# Mutations in a minibinder against a MaoC-like domain-containing protein

The binder covers a surface of helices and loops on its target, a MaoC-like domain-containing protein from Pentapetalae. This surface is rich in aspartate and glutamate, interspersed with hydrophobic side chains and a histidine.

Target sequence: MLTKRLFSSSSASPNLFKIGSILKQTRTFTDADVLGYSELTHDANPLHFDAECAKDAGFNDRLVPGMLVASLFPRIIAAHFPGAIYVSQTLHFKLPVYIGEEIIAEVQATSIRRMKNKYIAKLSTKCIKCNGPLVIDGEATAMLPSLVIEPPNLASASS

Starting binder, 65 residues: QKKSVSQKALEEVMKEFFPDEYKKHKKKLKKDSGFRAQMFAKINGSPKLARKFFKLYRKFFKEKQ

Modelled complex:
Amino acid sequence: MLTKRLFSSSSASPNLFKIGSILKQTRTFTDADVLGYSELTHDANPLHFDAECAKDAGFNDRLVPGMLVASLFPRIIAAHFPGAIYVSQTLHFKLPVYIGEEIIAEVQATSIRRMKNKYIAKLSTKCIKCNGPLVIDGEATAMLPSLVIEPPNLASASS
Amino acid sequence: QKKSVSQKALEEVMKEFFPDEYKKHKKKLKKDSGFRAQMFAKINGSPKLARKFFKLYRKFFKEKQ
């Protein structure tokens, strides 16, 4: 029946960001990533470069900088909403991330408010290890030009 | 035996910029993480030393690949 085909056809647009929507990115940070971040920030903290210094501080190995891990949150937003403005972020660092560990960054819409020609989204931001423990939690606010979620291939490109 | 990339880079910075301190404390640099943390503090307090450390780290990291 032609009506069934038209009813179910390409006019559907399911990729809208709404309260409860979750966007994710999986990432493993390497020595090279930590070096690049440290060069950019001029931060030669021995916790990121010397395993014995890290062990003296009570850690198992060299740490990925917590702010580098948290940088995934605005990156997820920018990748899905070109032109988004990341306004604020709170962060609580609960567990260390070691170089070579795979982690998952998640951004979930908790509130969306329309303001003229843009949207103000409040976000729950979490980072977890692949085996489950929470590494970072926090909240963010972003100004989105649209609620349309741009290309779904972000996760495949970033892993 | 094998030194980490970080240890190699730290040694070269000390040889070049703190040669007397390197000669005096070579054994501590290898074996004493508290002493290495003090050297990292010197590096982190100087943009010139930090840039040298990162350059050497990148060099030795590539060689290990």
């Amino acid at each position: 029946m032609l009506t069934k085909r038209l009813f179910s056809s390409s006019s559907a647009s399911p990729n809208l960001f709404k309260i409860g929507s979750i966007l994710k990115q999986t990432r493993t940070f390497t020595d090279a990533d930590v070096l690049g971040y440290s060069e950019l920030t001029h931060d030669a903290n021995p916790l990121h470069f010397d395993a014995e210094c890290a062990k003296d501080a009570g850690f198992n190995d060299r740490l990925v900088p917590g702010m580098l891990v948290a940088s995934l949150f605005p990156r997820i937003i920018a990748a899905h909403f070109p032109g988004a403005i990341y306004v604020s972020q709170t962060l609580h660092f609960k567990l260390p991330v070691y170089i070579g560990e795979e982690i998952i960054a998640e951004v979930q819409a908790t509130s969306i408010r329309r303001m003229k020609n843009k949207y103000i989204a409040k976000l729950s931001t979490k980072c977890i290890k692949c085996n489950g423990p929470l590494v970072i939690d926090g909240e963010a606010t972003a100004m989105l030009p649209s609620l349309v979620i741009e290309p779904p291939n972000l996760a495949s490109a970033s892993s | 035996q094998k030194k980490s990339v970080s240890q190699k880079a730290l040694e070269e910075v000390m040889k070049e910029f703190f040669p007397d301190e390197y000669k005096k404390h070579k054994k501590k640099l290898k074996k004493d993480s508290g002493f290495r943390a003090q050297m990292f503090a010197k590096i982190n307090g100087s943009p010139k030393l930090a840039r040298k450390f990162f350059k050497l780290y990148r060099k030795f990291f590539k060689e290990k690949q």

Every judgment of binding comes from a predicted interface, so structures and outcomes alike are computed rather than measured. Each round mutates the baseline, the best design so far. Residues belong to the binder unless marked as the target's.

Initially, helix 3 forms salt bridges from R36 to target D50 and E52, while helix 4 forms one from R58 to target E39. S6, F40, F53, F54 and Y57 surround target F49.

## The face of helix 4

In round 1, there is reason to expect that R51I makes binding neither stronger nor weaker. R51 has no stable partner, whereas isoleucine rests against target H42. The added contact brings no evident benefit, and R51 stays.

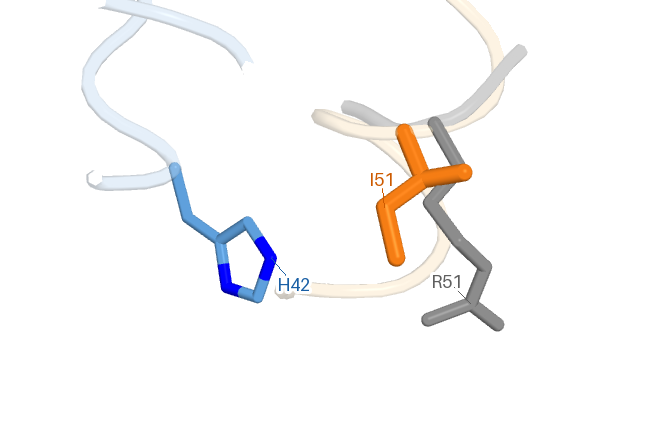
R51I beside target H42, with the old side chain in gray, the new one in orange and target residues in blue. Dashes in these pictures mark polar contacts in a single prediction; the discussion ignores those that don't recur across predictions.

In round 2, F54L with F61Y is predicted to enhance affinity greatly over the baseline. L54 keeps target S38, E39 and F49 but exchanges target L35 and A44 for H42. Y61 lies against target D31, as F61 did. Nearby, N44 gains a hydrogen bond to target D43, R51 reaches target H42 and F53 meets target A44, although S33 leaves target C53. The smaller leucine may let the binder settle against this target loop, but neither mutation is tested alone. Both are carried forward.

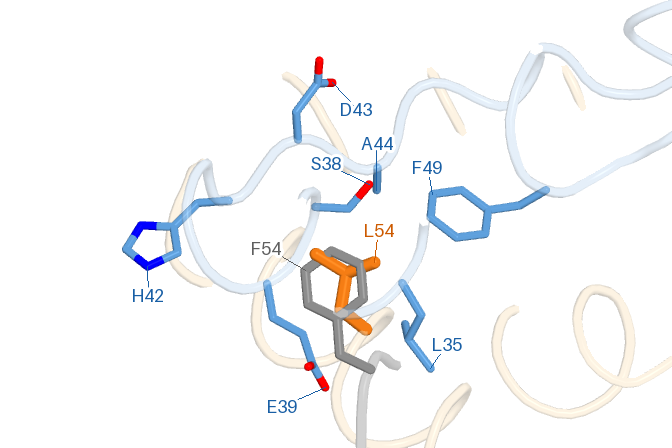
F54L among target S38, E39, H42 and F49.

With G34Q and L54Y in round 3, the modelled association seems to deteriorate sharply. G34 only grazes target D56, and glutamine finds no lasting partner. Y54 hydrogen-bonds to target S38 and touches target L35, but gives up target H42 and F49. The links from N44 to target D43 and from R51 to target H42 also disappear, suggesting that the bulky ring displaces the binder from the loop. Neither mutation is kept.

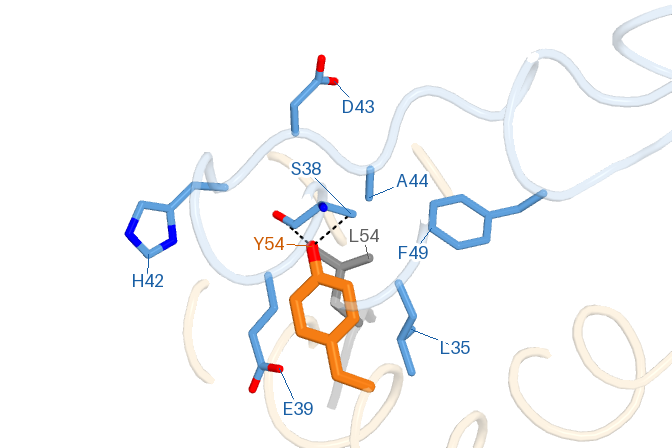
L54Y among target L35, S38, E39, H42 and F49.

## The salt bridges and their neighbors

Round 4 examines binding of the S33Y and R58L variant, and the predicted result is a large loss relative to the baseline. The complex cannot be modelled reliably, so its contacts are unknown. In the baseline, S33 hydrogen-bonds to target D56 and R58 pairs with target E39. Leucine cannot supply that charge, and tyrosine may crowd the serine's site.

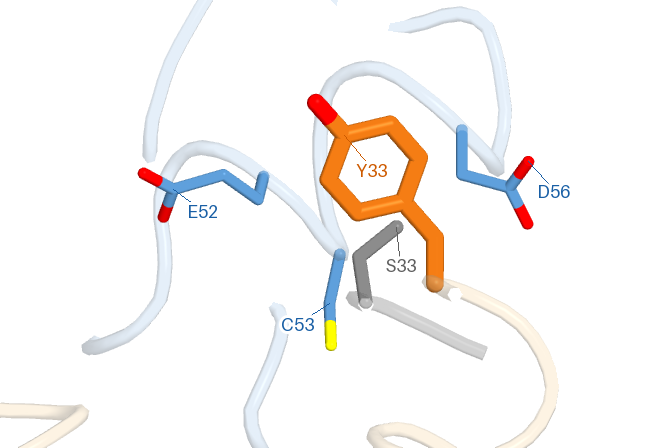
S33Y with target E52, C53 and D56.

Introduced in round 5, R36Y and Y57F give a predicted affinity that is severely compromised. No dependable binding geometry emerges. Tyrosine cannot replace the salt bridges from R36 to target D50 and E52, whereas phenylalanine retains the ring that Y57 sets against target L35 and F49. The lost charge is the likelier cause, though the two effects are not separated.

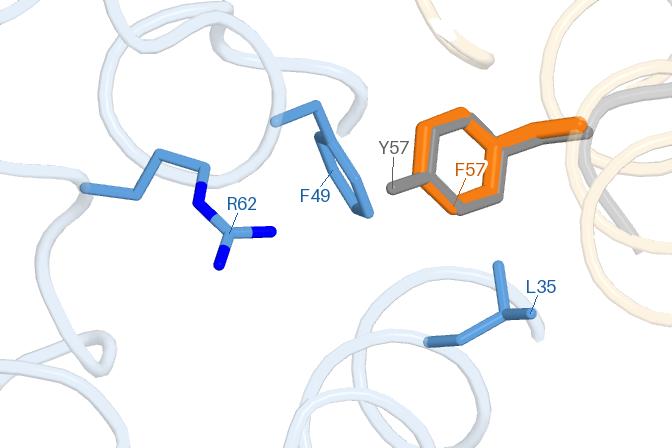
Y57F with target L35, F49 and R62.

In round 6, R51Q with R58P is expected to make binding much weaker. Q51 still touches target H42, and P58 still touches target L35, but the salt bridge to target E39 is gone. Proline also lacks a backbone amide hydrogen and may distort helix 4. The baseline remains the round 2 design.

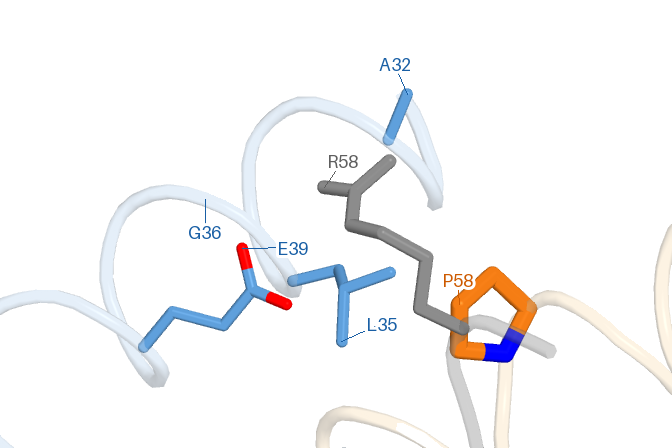
R58P with target A32, L35, G36 and E39.

## The target loop and its flanking helices

In round 7, P47E is predicted to enhance affinity compared with the baseline. Proline only brushes target H42, while glutamate lies against it and forms a hydrogen bond. A carboxylate suits a histidine that can donate such a bond, which plausibly explains the gain despite the acidic surroundings. E47 joins the baseline.

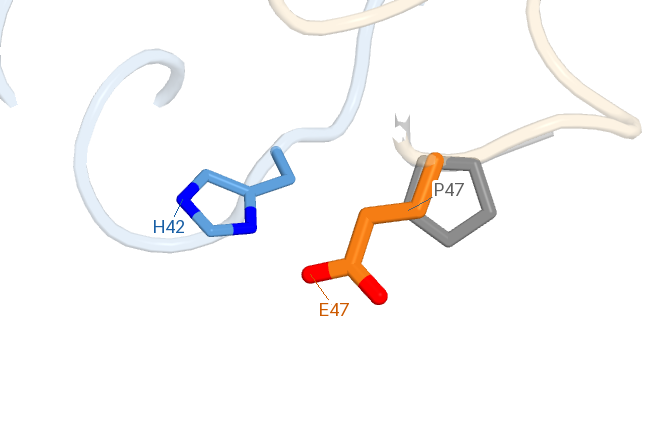
P47E beside target H42.

With F40L and R58H in round 8, the computed association seems to deteriorate markedly. L40 keeps target P46 but loses target D50. H58 still contacts target L35 and E39, with a hydrogen bond in place of the salt bridge. Reduced packing and a shorter, mostly neutral partner for the glutamate could both contribute, and a new contact between A37 and target C53 does not compensate.

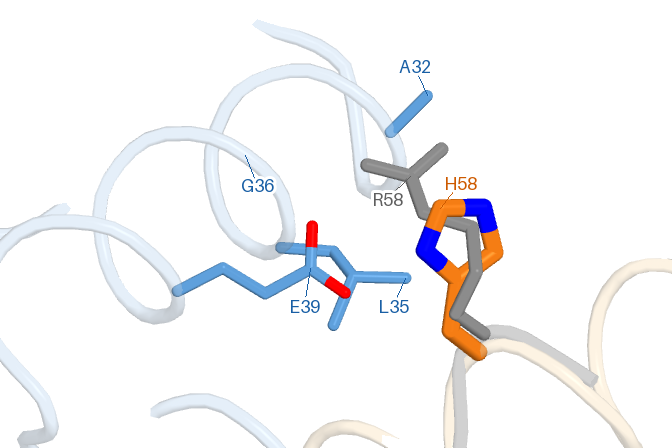
R58H with target L35 and E39.

Round 9 examines A50Y, and the result is a large loss in predicted binding. A50 sits just within reach of target H42 and A44, and the variant cannot be placed on the target with confidence. There is probably too little room beside the loop for an aromatic ring.

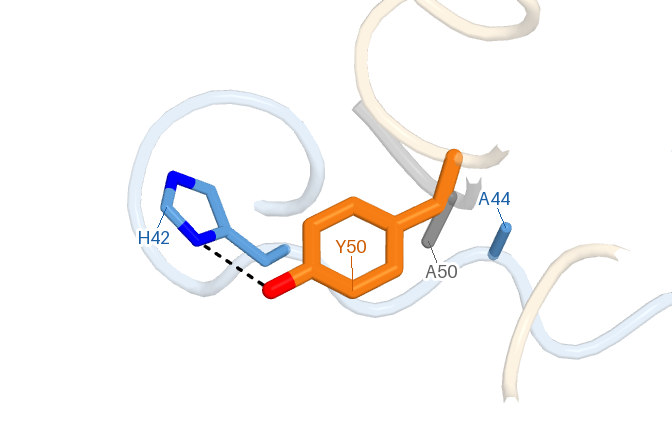
A50Y with target H42 and A44.

Introduced in round 10, S33L and N44D give a computed affinity that is compromised. L33 touches target D56 but loses the serine's hydrogen bond. D44 bonds to the backbone of target A44 and N45, yet places a negative charge beside target D43, formerly a hydrogen-bond partner. F53 also leaves target A44. Repulsion and lost polar contacts are both plausible costs.

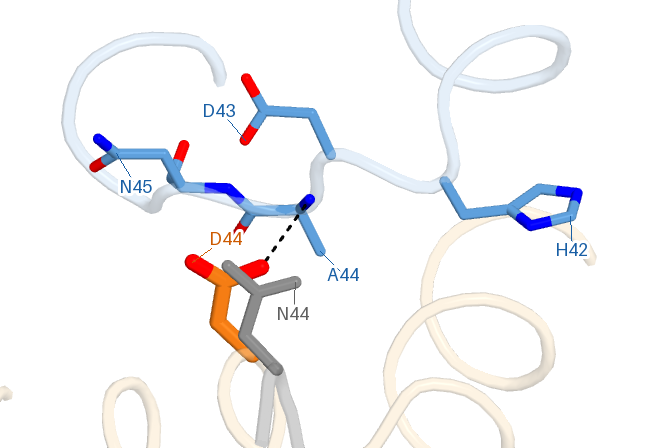
N44D with target D43, A44 and N45.

In round 11, there is reason to expect that E47F with L54N makes binding far weaker. The model offers no trustworthy arrangement of the complex. Phenylalanine cannot reproduce the hydrogen bond to target H42, and asparagine is probably a poor substitute for leucine against target F49. The round 7 design remains the baseline.

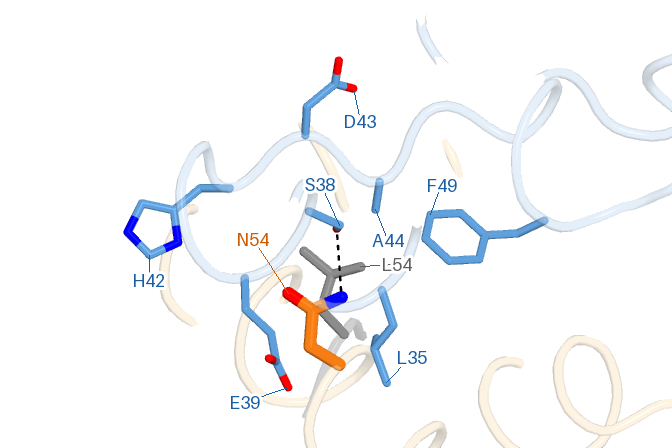
L54N among target S38, E39, H42 and F49.

## The periphery of the interface

In round 12, K3M with K27E is predicted to enhance affinity over the baseline. Neither position 3, in a loop, nor position 27, in helix 2, holds a steady contact before or after, although Y61 now also reaches target A32. Direct contacts do not explain the gain, which may reflect an indirect change in the binder's shape or placement. Both mutations are retained.

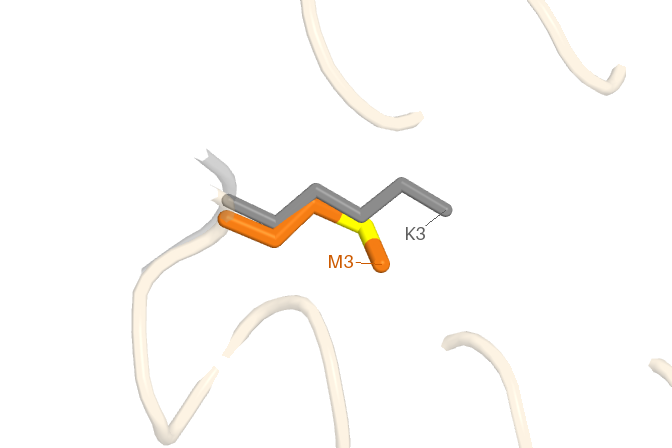
K3M, with no target residue close enough to be drawn.

With S33H and E47S in round 13, the modelled association seems to deteriorate greatly. H33 preserves a hydrogen bond to target D56 but leaves target E52. S47 still touches target H42 without bonding to it. That loss agrees with the apparent value of E47, though added bulk at position 33 may also matter.

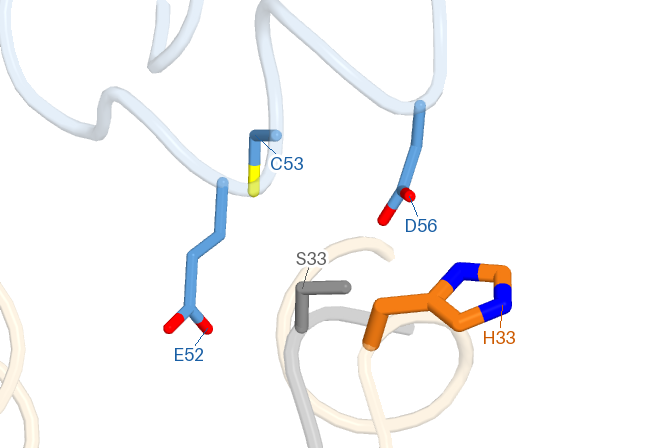
S33H with target E52, C53 and D56.

## The central contacts of helices 3 and 4

Round 14 examines N44H with R58W, and the predicted result is a large loss relative to the baseline. The binder's placement becomes uncertain. Histidine may not fit where N44 bonds to target D43 and the backbone of target A44, and tryptophan offers no charge to target E39.

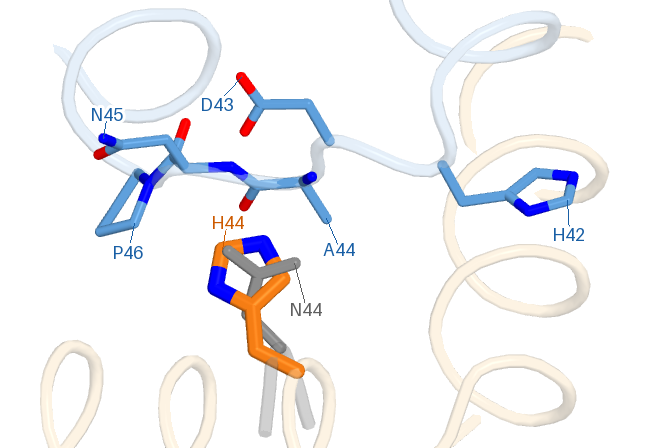
N44H with target D43, A44 and N45.

Introduced in round 15, L54Q and R58S leave the expected affinity badly compromised. Again there is no reliable complex to inspect. Glutamine puts a polar group where leucine meets target F49, and serine lacks the length and charge with which R58 engages target L35 and E39. Either could loosen helix 4 from the surface.

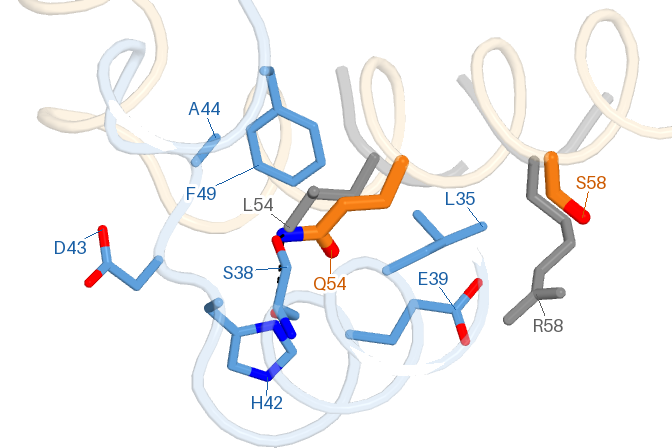
L54Q and R58S with target L35, S38, E39, H42 and F49.

In round 16, F40Y with E47P is expected to make binding weaker. Y40 keeps target P46 and D50, hydrogen-bonds to the latter and adds target C53. However, P47 gives up the hydrogen bond to target H42, and S6 loses its bond to the backbone of target F49. Reversing round 7 could account for the decline, leaving the effect of F40Y unresolved. Neither mutation is kept.

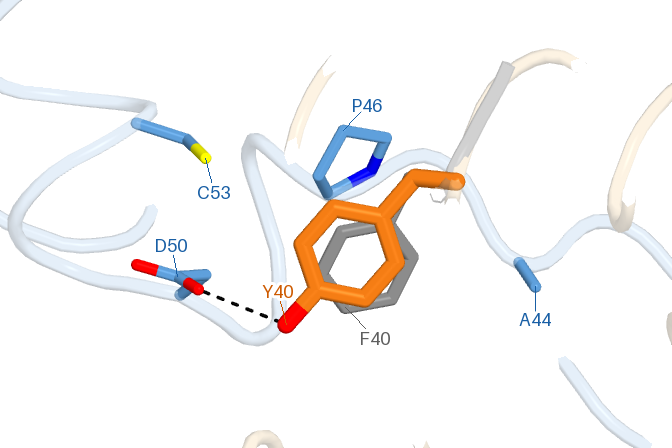
F40Y with target P46, D50 and C53.

## The whole interface

The best design is that of round 12, carrying K3M, K27E, P47E, F54L and F61Y. It is predicted to bind far better than the start, and its interface is modelled with confidence.

Final sequence: QKMSVSQKALEEVMKEFFPDEYKKHKEKLKKDSGFRAQMFAKINGSEKLARKFLKLYRKFYKEKQ

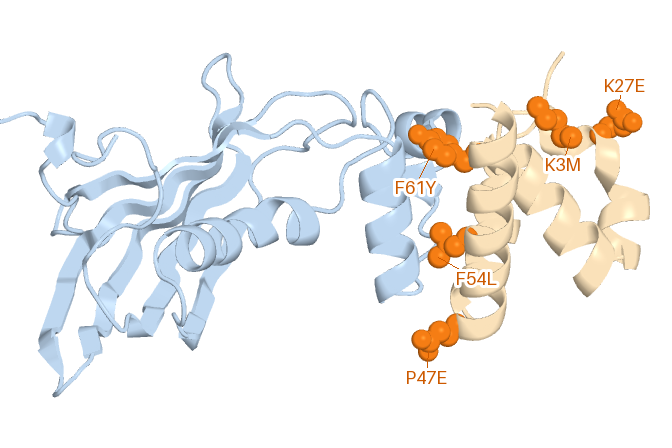
The final complex, with the target in pale blue, the binder in pale orange and side chains that differ from the start as orange spheres.

The predictions favor arginines facing the target's acidic groups, with R36 at target D50 and E52 and R58 at target E39. Between them, they favor hydrophobic packing by F40 on target P46 and by F53, L54 and Y57 around target F49, with Y61 extending to target D31 and A32. The preferred polar partners are S6 for the backbone of target F49, a small S33 for target D56, a neutral N44 for target D43 and A44, and E47 for target H42.

They disfavor removing either arginine, enlarging position 33 or 50, placing an acid at 44, and putting tyrosine or a polar amide at 54. Of these preferences, only glutamate over proline at 47 and alanine over tyrosine at 50 rest on single mutations; the others are inferred from paired mutations and modelled contacts.